# Nanobody design against a Burkholderia HEAT repeat protein

A tryptophan, set on a helix beside a tyrosine and a phenylalanine, marked the binding site on this HEAT repeat domain-containing protein from the Burkholderia cepacia complex. The binder was a 122-residue nanobody. All structures and binding effects here were computed, and none was measured.

Target sequence: MRNLCHALEAIVEPDWPALTSPCVAALVSPRPGTRYWAAFELGRLRDPAAIPALERASGDSVSEVREEVASALKRTRNWAP

Starting nanobody: QVQLQESGGGLVQAGGSLRLSCAVSGSISSIYNVDWYRQAPGKQRELVASLLPRGRTYYADSVKGRFTITRDNAKNTVYLQMNSLKPEDTAVYYCHAEGYTLIGGLVLLEYWGQGTQVTVSS

Modelled complex:
């Protein structure tokens, strides 16, 4: 059973394009918690389609978001088929 | 649906402490962030603290080192411990949560509590 502030971990499947698009949209939310969550989920999905959006988000004003974006980029770029 | 119920607000002297509670009920498994916002008279509502996935936390600069956000999963409750309170912390404090649904795709939702008044006297 999931607890409060649980990630999507239990539903992760490698090729869920329907998850990438909403998470990419959330990277520009006015709320830093939403941007953090979006970067975290994109790093778990590892969909290369998210790389341009993650790159644009690298300059986020909130350090926690910048760190998570950098982590998501590293994870996605290092994913080998 | 998700419902948020705040408690713990009140009047306290400067330098004092309060602990706010936000009880979360309903479809709690879909909640990925829980936040505290505050709104002082004549000001915009501002983010104070967030509880994020993997136990990460975020704090506004104005409260870092004085406020601590925590959770009790057994009670589905999020707390804001407010120490070293100052008159400028006087505000209505709102619990806020973000969640999702997976109906035909990922859809994001947000929920607000009714707010609890915190008044810090000098």
């Amino acid at each position: 059973m999931r607890n409060l502030c649980h990630a999507l971990e239990a539903i992760v499947e490698p090729d869920w394009p329907a998850l990438t698009s909403p998470c990419v949209a959330a990277l520009v939310s006015p709320r830093p918690g939403t941007r953090y969550w979006a970067a975290f989920e994109l790093g778990r999905l590892r969909d290369p389609a998210a790389i341009p959006a993650l790159e644009r988000a690298s300059g986020d004003s909130v350090s926690e978001v910048r760190e998570e974006v950098a982590s998501a980029l590293k994870r996605t770029r290092n994913w080998a088929p | 649906q998700v419902q948020l119920q705040e408690s713990g607000g009140g009047l306290v002297q400067a330098g004092g402490s309060l602990r706010l509670s936000c009880a979360v009920s309903g479809s709690i498994s879909s909640i990925y962030n829980v936040d505290w916002y505050r709104q002082a008279p004549g000001k915009q509502r501002e983010l104070v603290a967030s509880l994020l996935p993997r136990g990460r936390t975020y704090y506004a600069d104005s409260v870092k080192g004085r406020f601590t956000i925590t959770r009790d999963n057994a009670k589905n409750t999020v707390y804001l411990q407010m120490n070293s309170l100052k008159p400028e912390d006087t505000a209505v404090y709102y619990c806020h949560a973000e969640g999702y649904t997976l109906i035909g795709g990922l859809v994001l939702l947000e929920y607000w509590g009714q707010g609890t008044q915190v008044t810090v006297s000098s």

Numbering runs sequentially along each chain, without an antibody scheme. Each step made replacements in the template, the best design up to that point, and was compared with it.

Initially, the binder's CDR2 lay against target Tyr36 and Phe40, while CDR1 and CDR3 shared target Trp37. Binder glutamates paired with target Arg31, and binder arginines with target Glu67 and Glu68.

## 1. Y100D

Per the model, binding after Y100D moved downward, and the template stayed. In CDR3, Tyr100 had rested on target Ile11; with aspartate, the binder could not be placed reliably. A short, charged side chain probably suited this hydrophobic neighbor poorly.

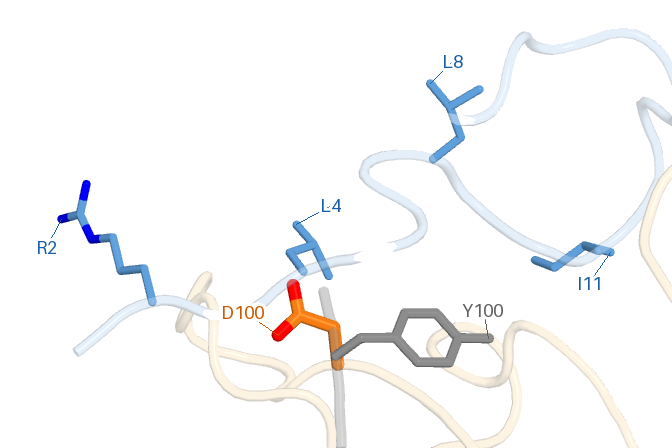
Y100D near target Leu8 and Ile11, with the old side chain gray, the new one orange and target residues blue. Throughout, dashed lines are the polar contacts of just the one model drawn; the description keeps to bonds found in a majority of the models.

## 2. Y32F/P53I

Y32F/P53I was predicted to stabilize the complex greatly and became the template. In CDR1, Phe32 kept the tyrosine's contact with target Trp37. In CDR2, Ile53 retained proline's partners, target Tyr36 and Phe40, and added Leu8 and Trp37. Fuller nonpolar packing plausibly outweighed the loss of binder Asn33's hydrogen bond to the target Gly33 backbone.

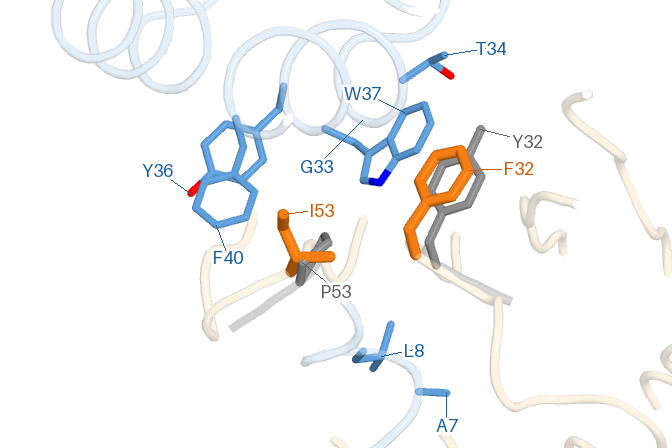
Y32F/P53I with target Leu8, Tyr36, Trp37 and Phe40.

## 3. L51A/L52I/Y58E

Following L51A/L52I/Y58E, the complex showed severely impaired predicted binding, and the variant was dropped. These CDR2 positions had touched target Leu8, Tyr36 and Pro32/Val62, respectively. No dependable pose remained. Reduced packing or a new charge near target Glu64 could have been responsible.

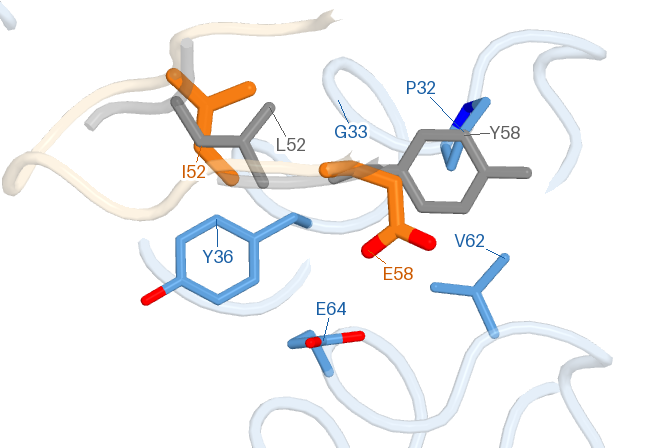
L52I/Y58E with target Pro32, Tyr36, Val62 and Glu64.

## 4. Y100L/L108I

Swapping in Y100L/L108I left a weaker predicted binder, so the template held. The pose shifted: position 100 moved from target Val12 to Ala7, Leu8 and Trp37, while CDR3's Ile108 stayed on Trp37. Binder Arg56 lost its salt bridge to target Glu67, which may have offset the new packing.

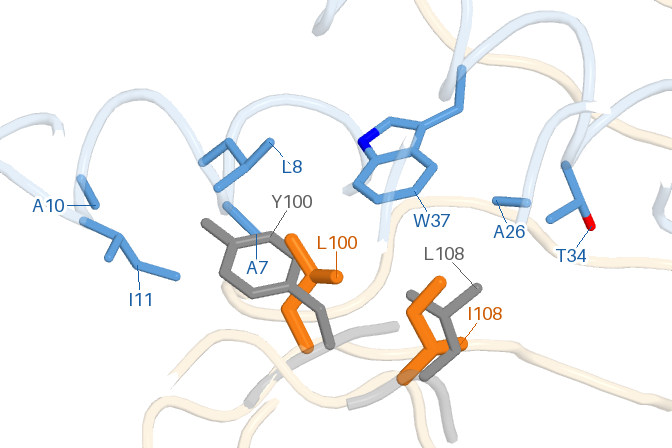
Y100L/L108I with target Ala7, Leu8, Ile11 and Trp37.

## 5. L52F/I53P/Y100P

Predicted binding strength for L52F/I53P/Y100P was far below that of the template, which was retained. The model found no convincing arrangement. Proline removed Ile53's broad contact with the target's aromatics and, at position 100, may have distorted CDR3. The effect of Phe52, next to target Tyr36, could not be separated.

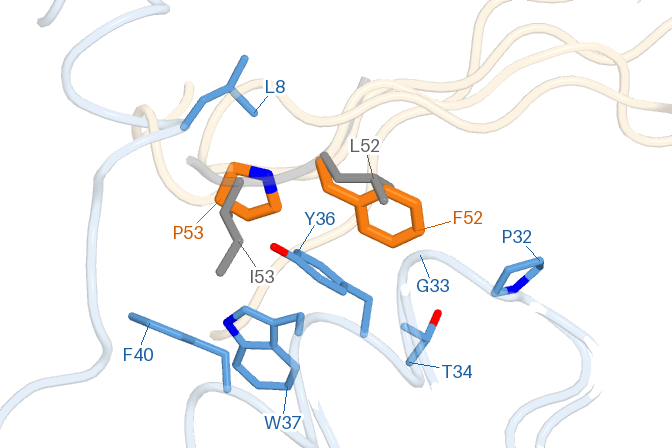
L52F/I53P overlaid on the template's pose, with target Tyr36, Trp37 and Phe40.

## 6. S29N/I31F/Y58F

With S29N/I31F/Y58F in place, the binder was expected to bind much worse, and none of these was kept. In CDR1, Ser29 had met target Arg2, and Ile31 had only grazed Ala7 and Leu8. Binder Tyr58 had covered target Pro32 and Val62. The variant's placement was uncertain, and these contacts did not explain why.

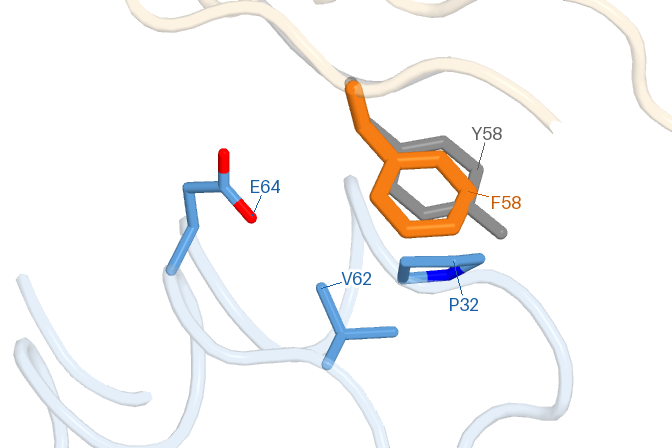
Y58F overlaid on the template's pose, with target Pro32, Val62 and Glu64.

## 7. E98R

After E98R, modelled binding fell sharply, leaving the template unchanged. CDR3's Glu98 had hydrogen-bonded to target Thr34, and arginine gave no trustworthy pose. The replacement removed a hydrogen-bond acceptor and put positive charge near target Arg31, which probably repelled it.

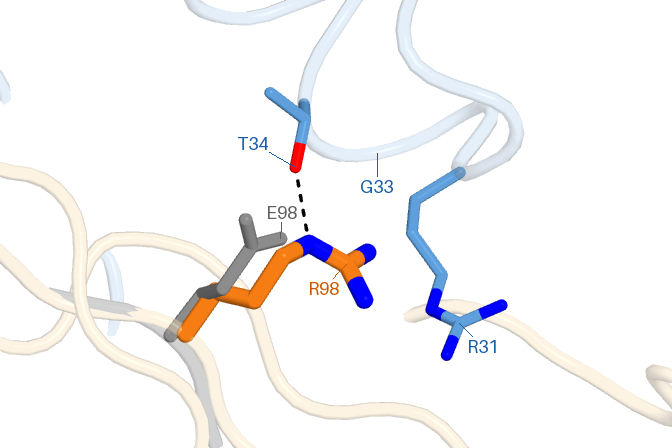
E98R with target Arg31, Gly33 and Thr34.

## 8. L51Q/I53V/L108V

L51Q/I53V/L108V destabilized the predicted complex and was set aside. Gln51 only brushed target Leu8, where leucine had packed. Val53 kept the target's aromatics but traded Leu8 for Glu9, and Val108 still met Trp37. Smaller or more polar side chains probably filled this surface less well.

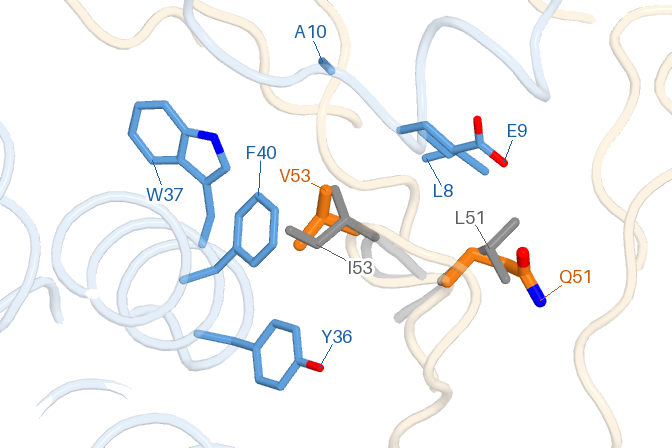
L51Q/I53V with target Leu8, Glu9, Tyr36, Trp37 and Phe40.

## 9. F32Y

Following the reversion F32Y, the model showed impaired binding, so Phe32 stayed. Either ring reached target Trp37, but with tyrosine, binder Ile53 lost its own contact there. The hydroxyl may have disturbed their joint packing. This suggested that Phe32 had contributed to the gain in step 2.

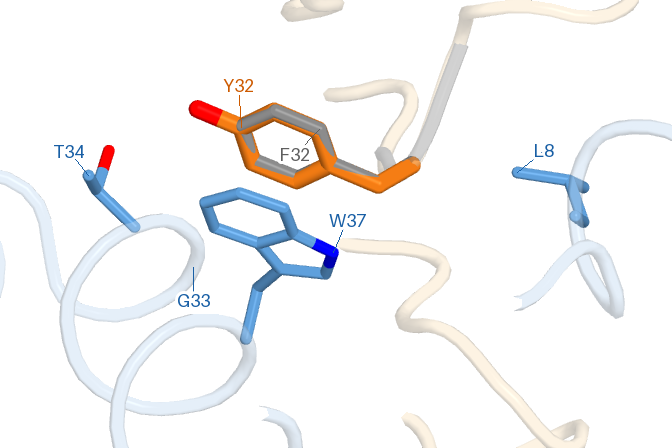
F32Y with target Gly33, Thr34 and Trp37.

## 10. R54G/Y58H/L108I

Swapping in R54G/Y58H/L108I gave a stronger predicted binder and a new template. In CDR2, Gly54 gave up arginine's contact with target Phe40 and its salt bridge to Glu68. His58 left target Pro32, kept Val62 and hydrogen-bonded to Glu64, which binder Leu52 and Arg56 now also touched. Ile108 remained on target Trp37. The fit around Glu64 may have compensated for the losses, though no replacement was tested alone.

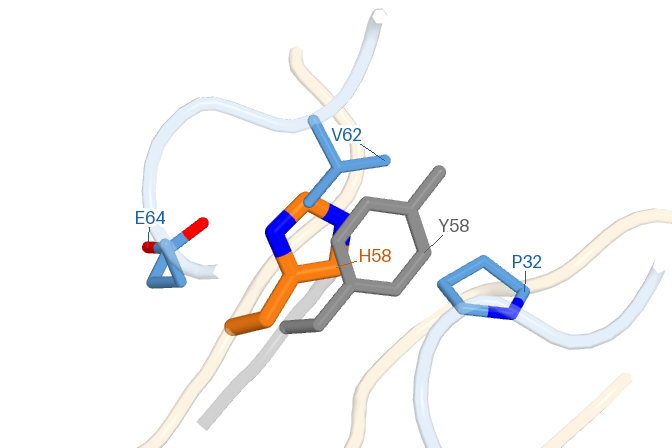
Y58H with target Pro32, Val62 and Glu64.

## 11. I53F/H96W

Binding for I53F/H96W was computed to be far weaker, and the template stood. Ile53 had nestled among target His6, Ala7, Tyr36, Trp37 and Phe40, whereas CDR3's His96 had scarcely reached target Arg31. No reliable complex emerged; either larger ring might have caused crowding.

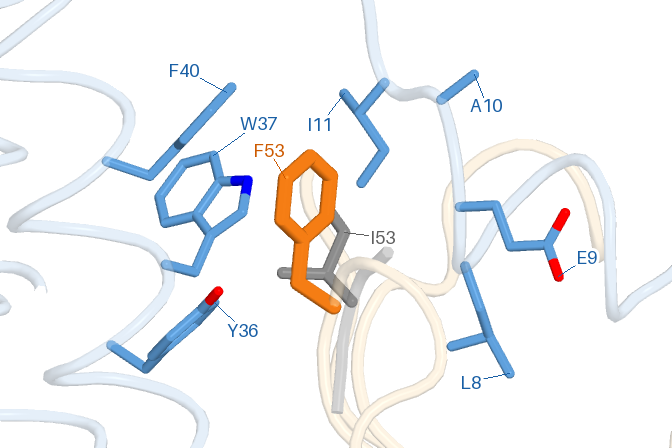
I53F with target Tyr36, Trp37 and Phe40.

## 12. L52H/I53R

With L52H/I53R, the binder was predicted to bind much worse, and the pair was discarded. Both original side chains had lain against target Tyr36, and the variant had no well-defined pose. Putting polar or charged groups into this largely nonpolar contact was a likely cause.

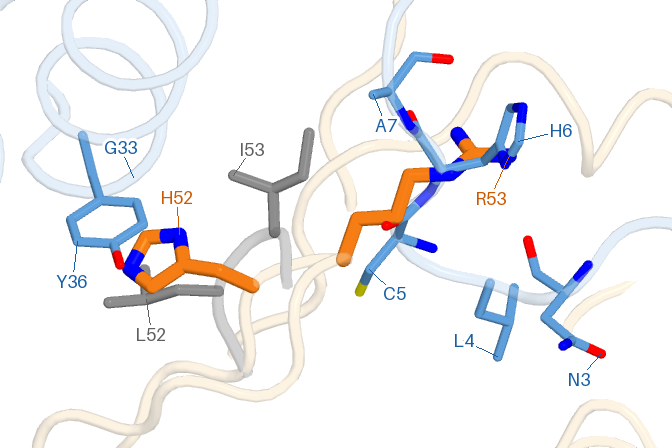
L52H/I53R overlaid on the template's pose, with target His6, Ala7, Gly33 and Tyr36.

## 13. I108Q

Per the model, I108Q sent binding steeply downward, so Ile108 remained. Isoleucine had leaned on target Trp37, but glutamine made no lasting target contact, and binder Tyr100 met the tryptophan instead. Leucine, isoleucine and valine had all held this contact, suggesting a need for a nonpolar side chain.

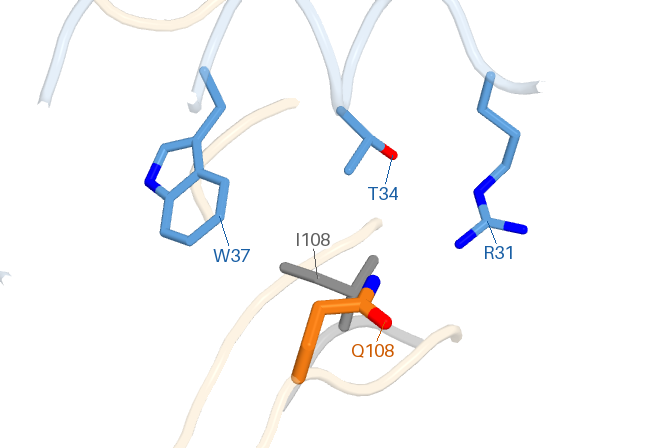
I108Q with target Arg31, Thr34 and Trp37.

## 14. L52E

L52E strongly destabilized the modelled complex and was not adopted. Leu52 had touched target Tyr36 and Glu64, whereas the glutamate variant could not be positioned with any certainty. Its carboxylate would have been costly to bury and may have repelled Glu64.

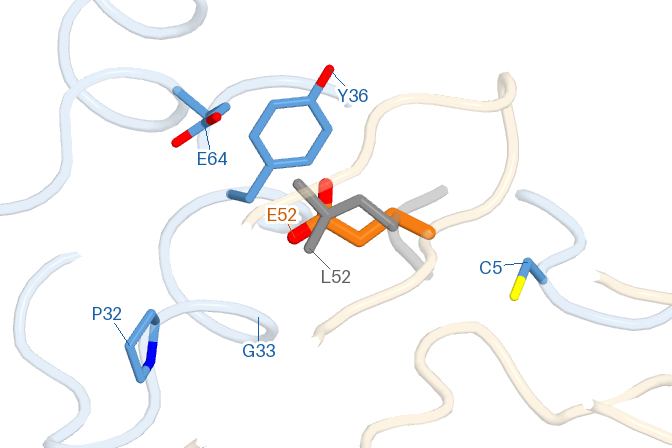
L52E overlaid on the template's pose, with target Tyr36 and Glu64.

## 15. L52Q

Following L52Q, predicted binding was heavily impaired, and the template was kept. Neutral glutamine also yielded no credible pose, so charge alone could not account for step 14. Losing a hydrophobic partner for target Tyr36 fitted both results.

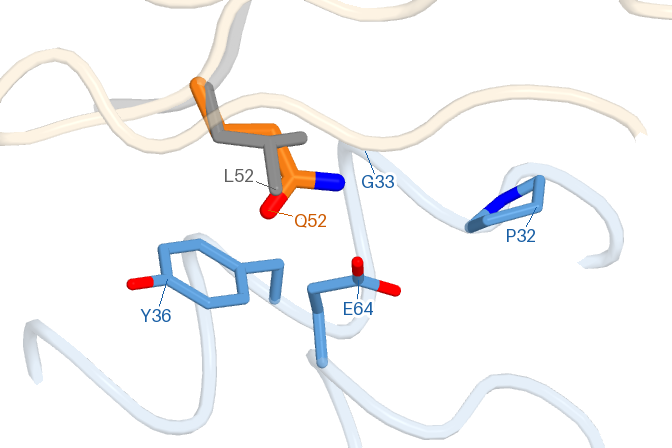
L52Q overlaid on the template's pose, with target Pro32, Gly33, Tyr36 and Glu64.

## 16. N33D

Swapping in N33D left a far weaker predicted binder, which was passed over. CDR1's Asn33 had sat against target Gly33, and aspartate left the pose unresolved. Although similar in shape, it adds charge and lacks the amide donor, probably a poor match for the backbone at this glycine.

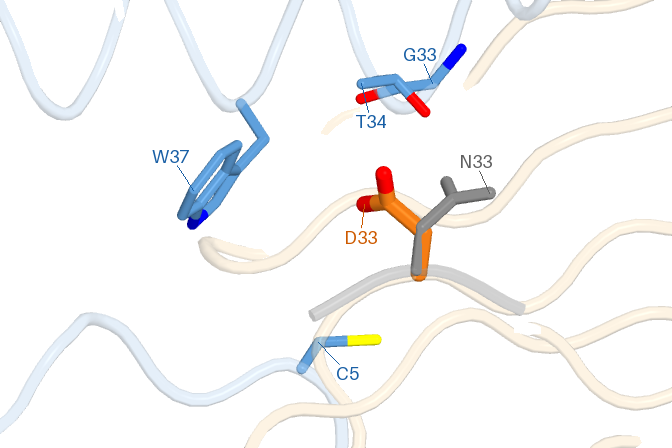
N33D overlaid on the template's pose, with target Gly33, Thr34 and Trp37.

## 17. L52F

Predicted binding strength for L52F was higher than for the template, and it was carried forward. Phe52 kept target Tyr36 and Glu64 and extended onto Pro32 and Gly33, while binder Glu98 regained its salt bridge to target Arg31. The broad nonpolar ring plausibly covered this patch better. Step 5's result may therefore have reflected its prolines or its different template.

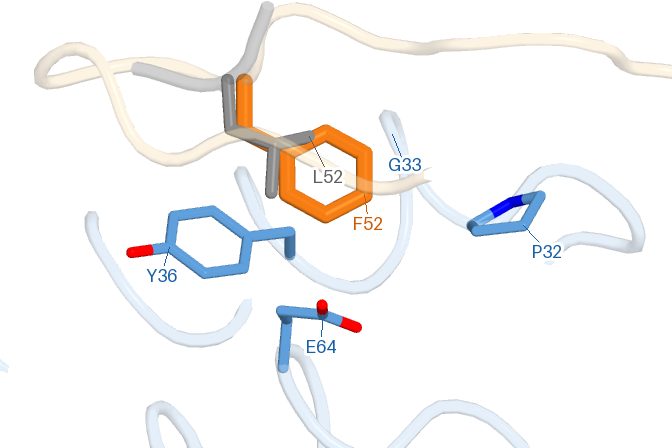
L52F with target Pro32, Gly33, Tyr36 and Glu64.

## Overall design and target preferences

The best design carried Y32F/L52F/P53I/R54G/Y58H/L108I. It was predicted to bind far better than the starting nanobody, with a confidently modelled interface.

Final sequence: QVQLQESGGGLVQAGGSLRLSCAVSGSISSIFNVDWYRQAPGKQRELVASLFIGGRTHYADSVKGRFTITRDNAKNTVYLQMNSLKPEDTAVYYCHAEGYTLIGGLVILEYWGQGTQVTVSS

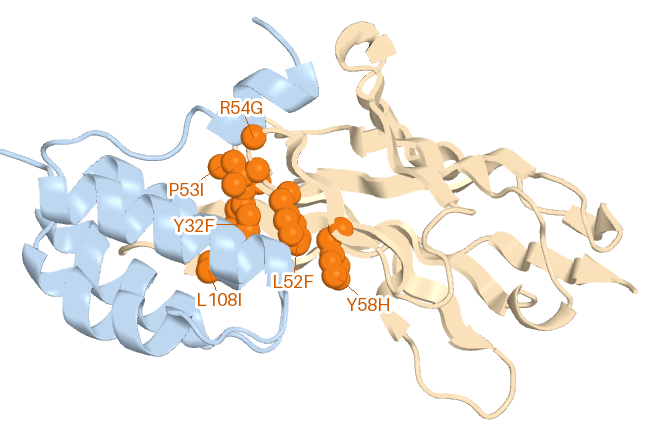
The final complex, with the target pale blue, the binder pale orange and side chains that differ from the start as orange spheres.

The predictions favored a hydrophobic center over target Tyr36, Trp37 and Phe40: phenylalanine at binder positions 32 and 52, isoleucine at 53, and isoleucine or leucine at 108. They also favored keeping binder Asn33 against target Gly33 and binder Tyr100 near target Ile11.

Around that center, the favored design matched the target's polar groups. Binder Glu98 and Glu110 paired with target Arg31, binder Arg56 with target Glu67, and binder His58 with target Glu64.

The predictions disfavored polar side chains at binder positions 52 and 108, aspartate at 33 or 100, arginine at 98 and a hydroxyl on the ring at 32. Moving away from isoleucine at 53 also fared poorly, though only ever alongside other replacements.